A binder for this site on a nuclear transport factor 2 family protein from Kordiimonadaceae faces a mixed chemical problem. Aromatic and aliphatic side chains lie among acidic and basic ones, so it must cover nonpolar surface without leaving buried charges unpaired. Everything said here about structures and binding comes from computed predictions, not measurements.

Target sequence: MVNYISSALRGALVSGLALCSVQAQAGDTPQSTIENLFKAMYAGNGAAVRSAFVEDATLDRATKEGGLRRSGFSGWADWVDTQQAGDADERIFGLKVQEFGSLATVWAPFKLWYKGDLVSCGVNTFTLTKIDTDWKIIHGIDRHHDGDCTDFNP

Starting minibinder, 65 residues: MEFSEDDRRLLRRMRSLIRIFMDNNPSDGQAYESLYEKLKNSKDPDEMREIAEKVIDEILDYMRI

The two are predicted to dock like this:
Amino acid sequence: MVNYISSALRGALVSGLALCSVQAQAGDTPQSTIENLFKAMYAGNGAAVRSAFVEDATLDRATKEGGLRRSGFSGWADWVDTQQAGDADERIFGLKVQEFGSLATVWAPFKLWYKGDLVSCGVNTFTLTKIDTDWKIIHGIDRHHDGDCTDFNP
Amino acid sequence: MEFSEDDRRLLRRMRSLIRIFMDNNPSDGQAYESLYEKLKNSKDPDEMREIAEKVIDEILDYMRI
Repeated sequence: MVNYISSALRGALVSGLALCSVQAQAGDTPQSTIENLFKAMYAGNGAAVRSAFVEDATLDRATKEGGLRRSGFSGWADWVDTQQAGDADERIFGLKVQEFGSLATVWAPFKLWYKGDLVSCGVNTFTLTKIDTDWKIIHGIDRHHDGDCTDFNP
Repeated sequence: MEFSEDDRRLLRRMRSLIRIFMDNNPSDGQAYESLYEKLKNSKDPDEMREIAEKVIDEILDYMRI
């Protein structure tokens, strides 16, 4: 008796929530999540940067001295909000993606141009999980290259 | 004594990173700016490279960029 009422109400809500079909948008993948992250940086849109992460996600640095700097994403997103569109241009290349159900990793080598100057390069790695229809970053870590970035190709 | 193209590129990279750093660290950024002004007029390219690379490394290790 209760299961039939609950199923009928869920059926009606699901029908009334035909908006759920909007949640299954094409193109939401681990790779597109990371590509869109750096497009948001390029746009100077820190809110869009934040939206790629779960609230307690970390964004760490493997330092060149063999250390670890633990951090979050909020400081970076705030800095992105201060930039004009086009000024902070982090270009990723040679991506490697592995996906297993709701788990993914993305290896993303990068070069960063700031106002047209090549200022840094290195490798990001990201761990993502799928929450409902959206891929979200739960952990990121990068390591900057020790030398000139012109010919960097890891 | 003239800087090589590699030296000029290194100094340009240093300057750009100092400007990014100053967005959030104006006092410490000014110290790096003053150091850059000295380095661009240096007569000792080896010392210039060593100092410039150290500043670049410090900024990259400190800032998320």

The binder meets the target through helix 1, helix 3 and its C-terminal tail. Each mutant is made from the template, the best design so far. Target residues are labelled as such, and all others are the binder's.

## Mutant 1: Leu17→Trp, Asp57→Glu

Leu17 in helix 1 rests against target Val119, and Asp57 in helix 3 forms a salt bridge with target Lys64. The predicted effect is neutral, so the template stays. Trp17 adds a hydrogen bond to the backbone of target Val119, but Glu57 only grazes target Lys64, so the changes may offset each other.

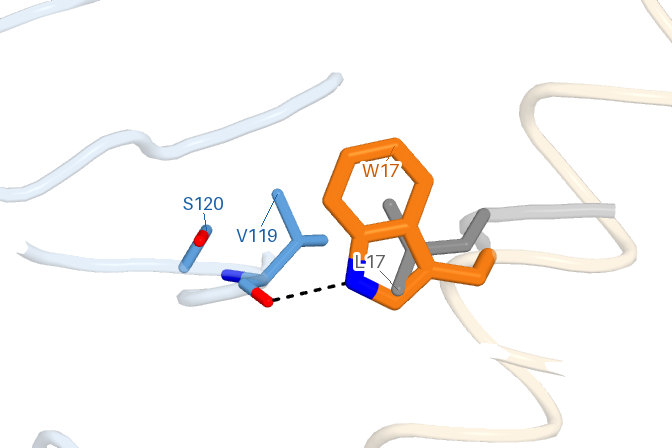
Leu17→Trp beside target Val119 and Ser120, with the old side chain gray, the new one orange and target residues blue. These views use one predicted model apiece and draw its polar contacts as dashes; the text counts only contacts that most of the models share.

## Mutant 2: Arg13→His, Asn24→Val

In helix 1, Arg13 lies against target Val119 and hydrogen-bonds to its backbone, while Asn24 brushes target Trp79. The pair is predicted to weaken binding and is dropped. No reliable binding mode emerges, perhaps because histidine lacks arginine's reach and steady charge.

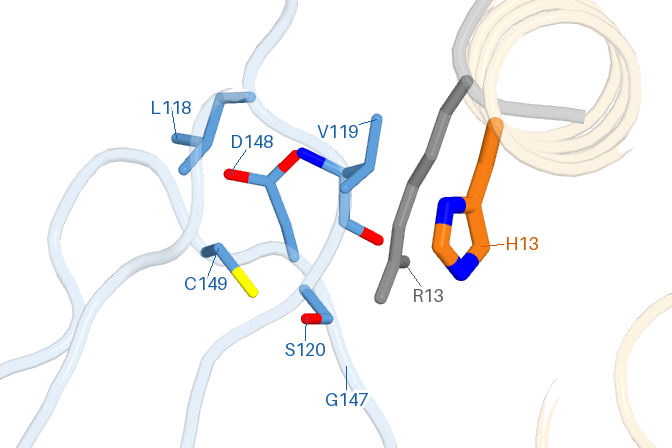
Arg13→His near target Val119, Gly147 and Asp148.

## Mutant 3: Arg12→His, Arg13→His, Asp23→Tyr

Along helix 1, Arg12 touches target Asp117, Arg13 meets target Val119, and Asp23 hydrogen-bonds to target Gln83. The result is a predicted loss. The binder's placement becomes uncertain, and no single substitution can be blamed.

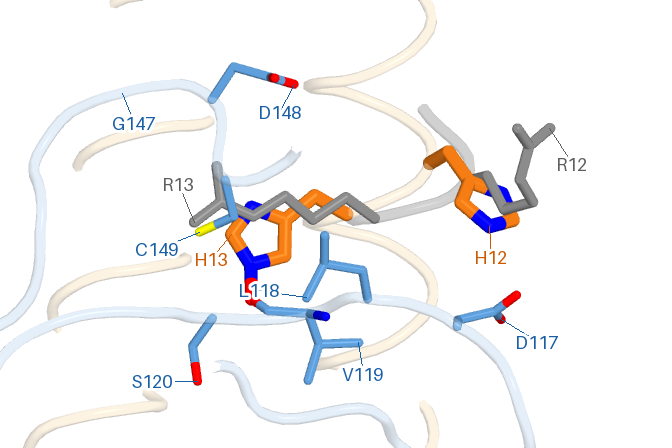
Arg12→His and Arg13→His near target Asp117, Val119 and Asp148.

## Mutant 4: Arg12→Gln

Here Arg12, which leans on target Asp117, changes alone. Predicted binding is essentially unchanged, and the template keeps arginine. Gln12 hydrogen-bonds to the same aspartate, suggesting that charge is dispensable at this position.

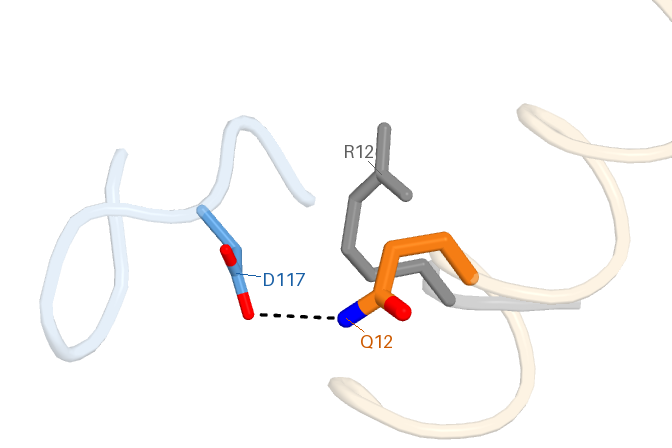
Arg12→Gln beside target Asp117.

## Mutant 5: Arg12→Tyr, Arg13→Phe

Aromatic rings replace the arginines contacting target Asp117 and Val119. The predicted effect is negative. No dependable complex is modelled, possibly because helix 1 gives up positive charge near target aspartates.

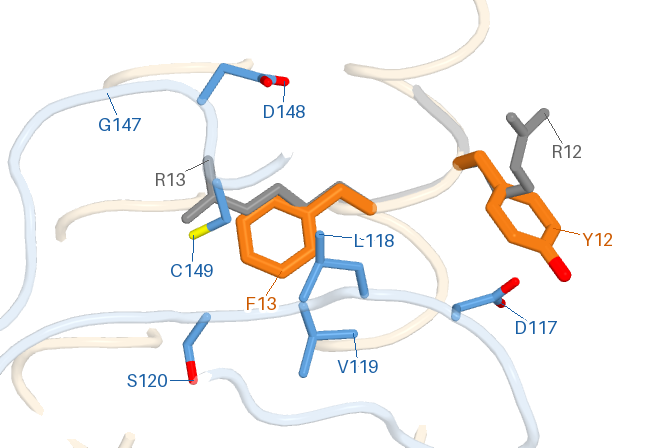
Arg12→Tyr and Arg13→Phe, laid onto the template's pose, near target Asp117, Val119 and Asp148.

## Mutant 6: Ile65→Glu

The tail's last residue, Ile65, nestles against target Trp79 and Leu112. Glutamate brings a predicted loss. Its contacts cannot be assigned reliably, but burying a carboxylate among nonpolar side chains is probably costly.

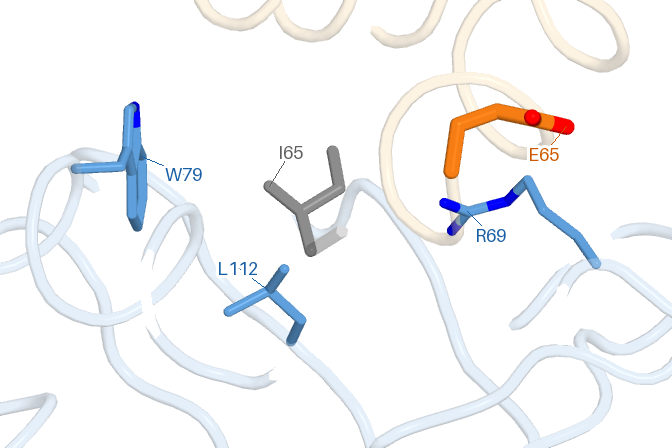
Ile65→Glu, laid onto the template's pose, near target Arg69, Trp79 and Leu112.

## Mutant 7: Arg64→Pro

Arg64 in the tail touches target Leu59 and Trp76 and pairs with target Asp142, while lying near the positive target Arg61. Proline gives a large predicted gain and enters the template. Pro64 sits against target Trp79, and the backbone of Ile65 now hydrogen-bonds to target Arg61. Relieved repulsion and a stiffer tail plausibly outweigh the lost ion pairing.

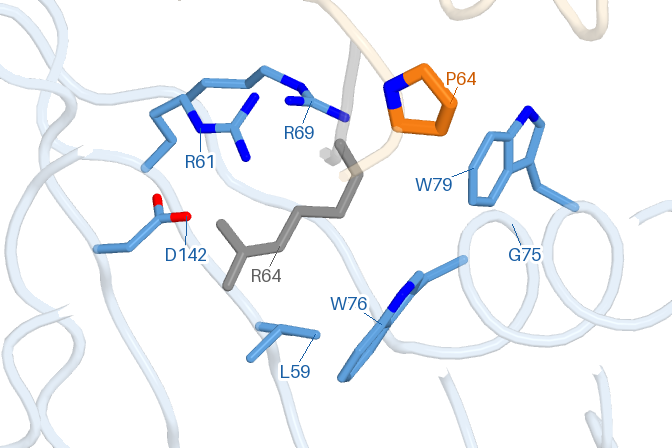
Arg64→Pro among target Arg61, Trp76, Trp79 and Asp142.

## Mutant 8: Ser16→Gly, Ile65→Phe

Ser16 in helix 1 hydrogen-bonds to target Asp117, and Ile65 now occupies a pocket of target Met41, Trp76, Trp79 and Leu112. This mutant is predicted to strengthen binding, and both substitutions are kept. Phe65 has the same neighbors and may fill the pocket better. Gly16 makes little contact, while Arg15 takes over from Arg12 in pairing with target Asp117. Either substitution could be responsible.

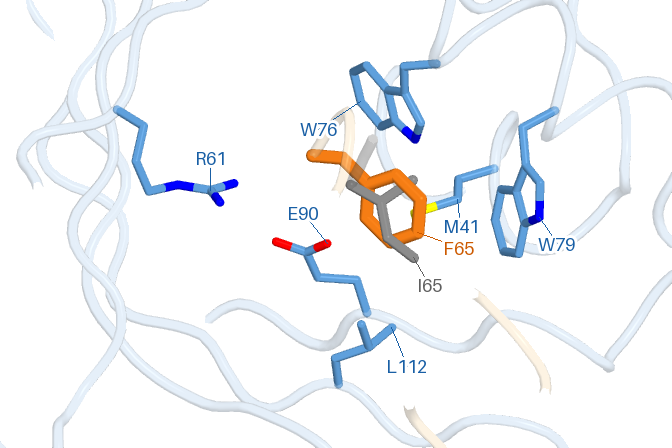
Ile65→Phe among target Met41, Trp76, Trp79 and Leu112.

## Mutant 9: Arg13→Glu, Phe65→Met

Arg13 now hydrogen-bonds to the backbone of target Val119, His145 and Gly147, while Phe65 holds the pocket. A large predicted loss follows, with no trustworthy placement. Charge reversal near target Asp148 is a likely contributor, though removing the ring may also matter.

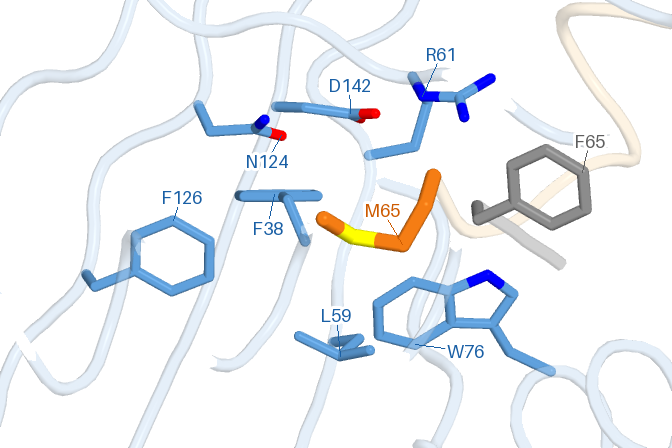
Phe65→Met with target Phe38, Leu59, Trp76 and Phe126.

## Mutant 10: Arg15→Val, Phe65→Ile

Arg15 in helix 1 pairs with target Asp117, and Phe65 lies against target Trp76 and Trp79. The predicted effect is strongly negative. Val15 makes no lasting contact, and Ile65 stays in the pocket but no longer reaches target Met41. Both the missing salt bridge and the smaller anchor may count.

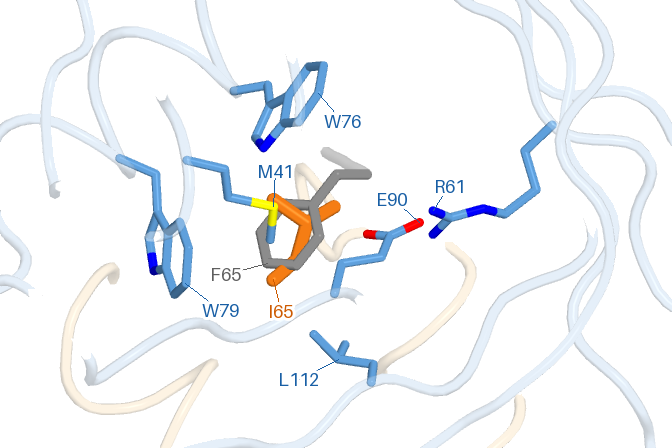
Phe65→Ile among target Met41, Trp76, Trp79 and Leu112.

## Mutant 11: Leu17→Phe

Leu17 still rests on target Val119. Phenylalanine is predicted to weaken binding greatly. It touches target Val119 and Ser120, while Asp23 loses a hydrogen bond to target Trp79 and Arg19 replaces Arg15 as the partner of target Asp117. These shifts do not readily explain so large a loss, nor does bulk alone, since mutant 1 tolerates tryptophan.

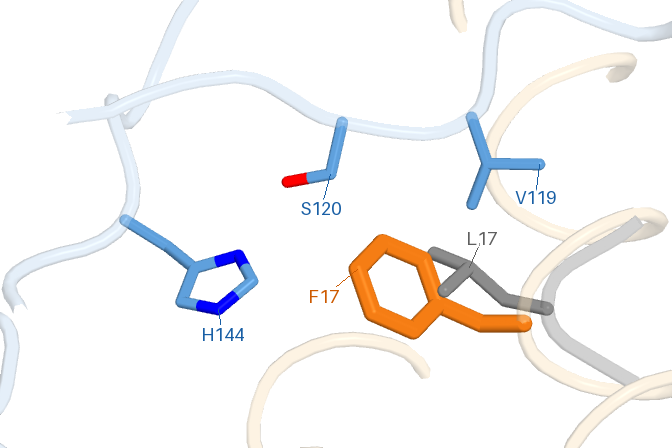
Leu17→Phe near target Val119, Ser120 and His144.

## Mutant 12: Arg13→Ile

Arg13, with its hydrogen bonds to the target backbone, changes alone. The outcome is a large predicted loss, and the binding mode becomes uncertain. Isoleucine offers neither charge nor a side-chain hydrogen-bond donor, suggesting that nonpolar contact is insufficient here.

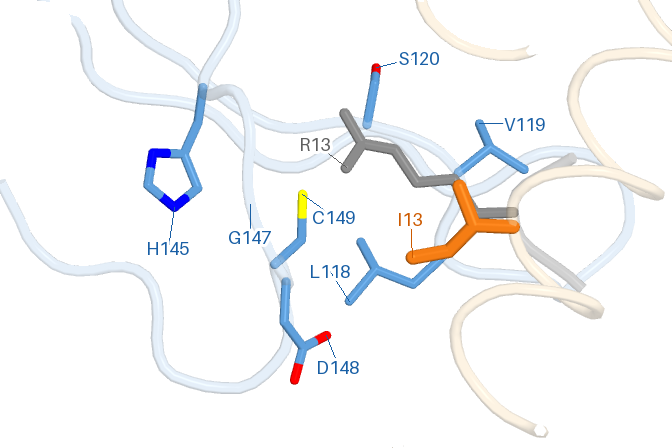
Arg13→Ile near target Val119, His145, Gly147 and Asp148.

## Mutant 13: Arg13→Lys, Leu60→Asp

Arg13 bonds to the target backbone, while Leu60 in helix 3 touches target His144 and accepts a backbone hydrogen bond from target Arg61. The predicted effect is positive, making this the template. Lys13 keeps contact with target Val119 without arginine's hydrogen bonds, so a long cationic side chain may be enough. Asp60 pairs with target Lys64 and hydrogen-bonds to target His144, although its contribution is not isolated.

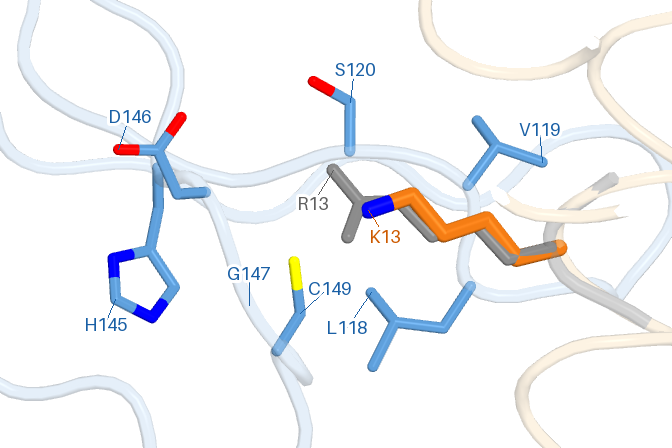
Arg13→Lys near target Val119, His145 and Gly147.

## Mutant 14: Arg15→Leu, Gly16→His, Leu17→Val

In helix 1, Arg15 pairs with target Asp117, Gly16 skims target Tyr114, Asp117 and Val119, and Leu17 touches that valine. Together the substitutions cause a large predicted loss. No convincing complex forms, so crowding at position 16 and removal of the salt bridge remain only possible causes.

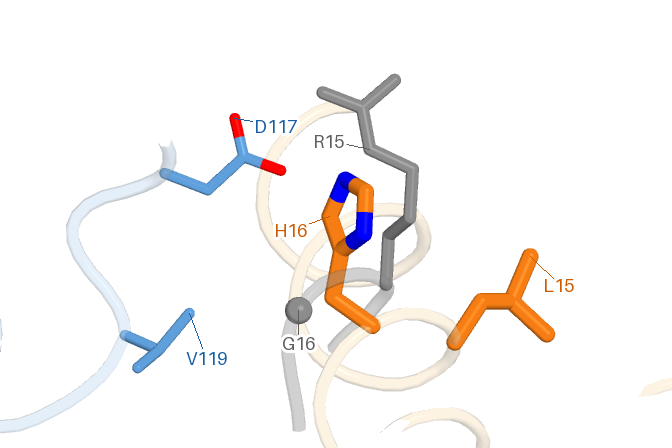
Arg15→Leu and Gly16→His beside target Asp117 and Val119.

## Mutant 15: Ile20→Phe, Asp57→Ala, Pro64→Val

Ile20 in helix 1 contacts target Trp79 and Tyr114, Asp57 pairs with target Lys64, and Pro64 now leans on target Trp76. The combination is predicted to weaken binding. Phe20 and Val64 retain the aromatic neighbors, but Ala57 disengages and Asp23 loses hydrogen bonds to target Trp79 and Gln83. Those polar losses or a looser tail may be responsible.

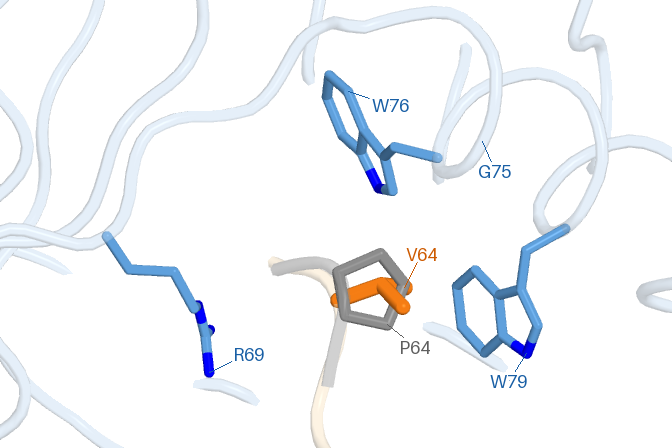
Pro64→Val near target Trp76 and Trp79.

## Mutant 16: Arg19→Leu, Lys38→Ile, Asp61→Glu

Arg19 in helix 1 touches target Tyr114 and pairs with target Asp117. Lys38 in helix 2 has no stable target partner, and the backbone of Asp61 in helix 3 hydrogen-bonds to target Arg69. The result is a predicted gain, and all three are kept. Leu19 still meets target Tyr114, Ile38 remains unengaged, and Glu61 only brushes target Arg69. Leucine may suit the tyrosine ring, but several polar interactions disappear, and the contacts do not clearly explain the gain.

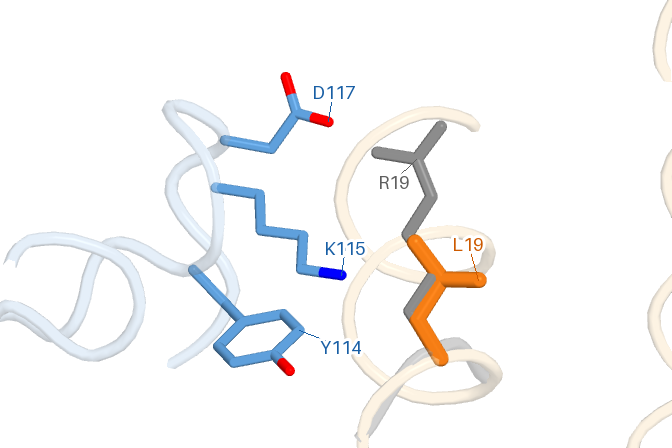
Arg19→Leu near target Tyr114, Lys115 and Asp117.

## The resulting design

Mutant 16 is the best overall, with a large predicted gain over the start. It carries Arg13→Lys, Ser16→Gly, Arg19→Leu, Lys38→Ile, Leu60→Asp, Asp61→Glu, Arg64→Pro and Ile65→Phe.

Final sequence: MEFSEDDRRLLRKMRGLILIFMDNNPSDGQAYESLYEILKNSKDPDEMREIAEKVIDEIDEYMPF

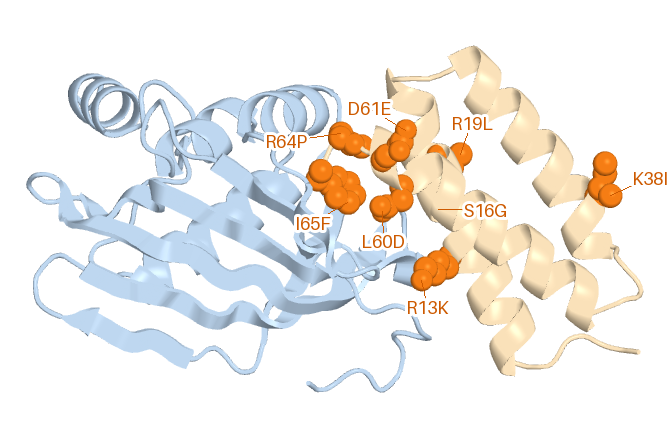
The final complex, with the target pale blue, the binder pale orange and side chains that differ from the start as orange spheres.

The predictions favor a nonpolar tail, with proline at 64 against target Trp79 and phenylalanine at 65 among target Trp76, Trp79 and Leu112. On helix 3 they favor acidic side chains: in the final model, Asp57 pairs with target Lys64, and Asp60 with target Arg61 and Arg69.

On helix 1 they favor lysine or arginine at 13 and leucine at 17, both against target Val119, with aliphatic residues at 19 and 20 covering target Tyr114. Polar contacts flank this patch, from Arg9 to target Asp148 and from Asp23 to target Trp79 and Gln83.

The clearest things to avoid are a nonpolar residue at 13, phenylalanine at 17, arginine at 64 and an acidic side chain at 65. Replacing Arg15 or placing a bulky residue at 16 also looks unfavorable, though that evidence comes only from combined substitutions.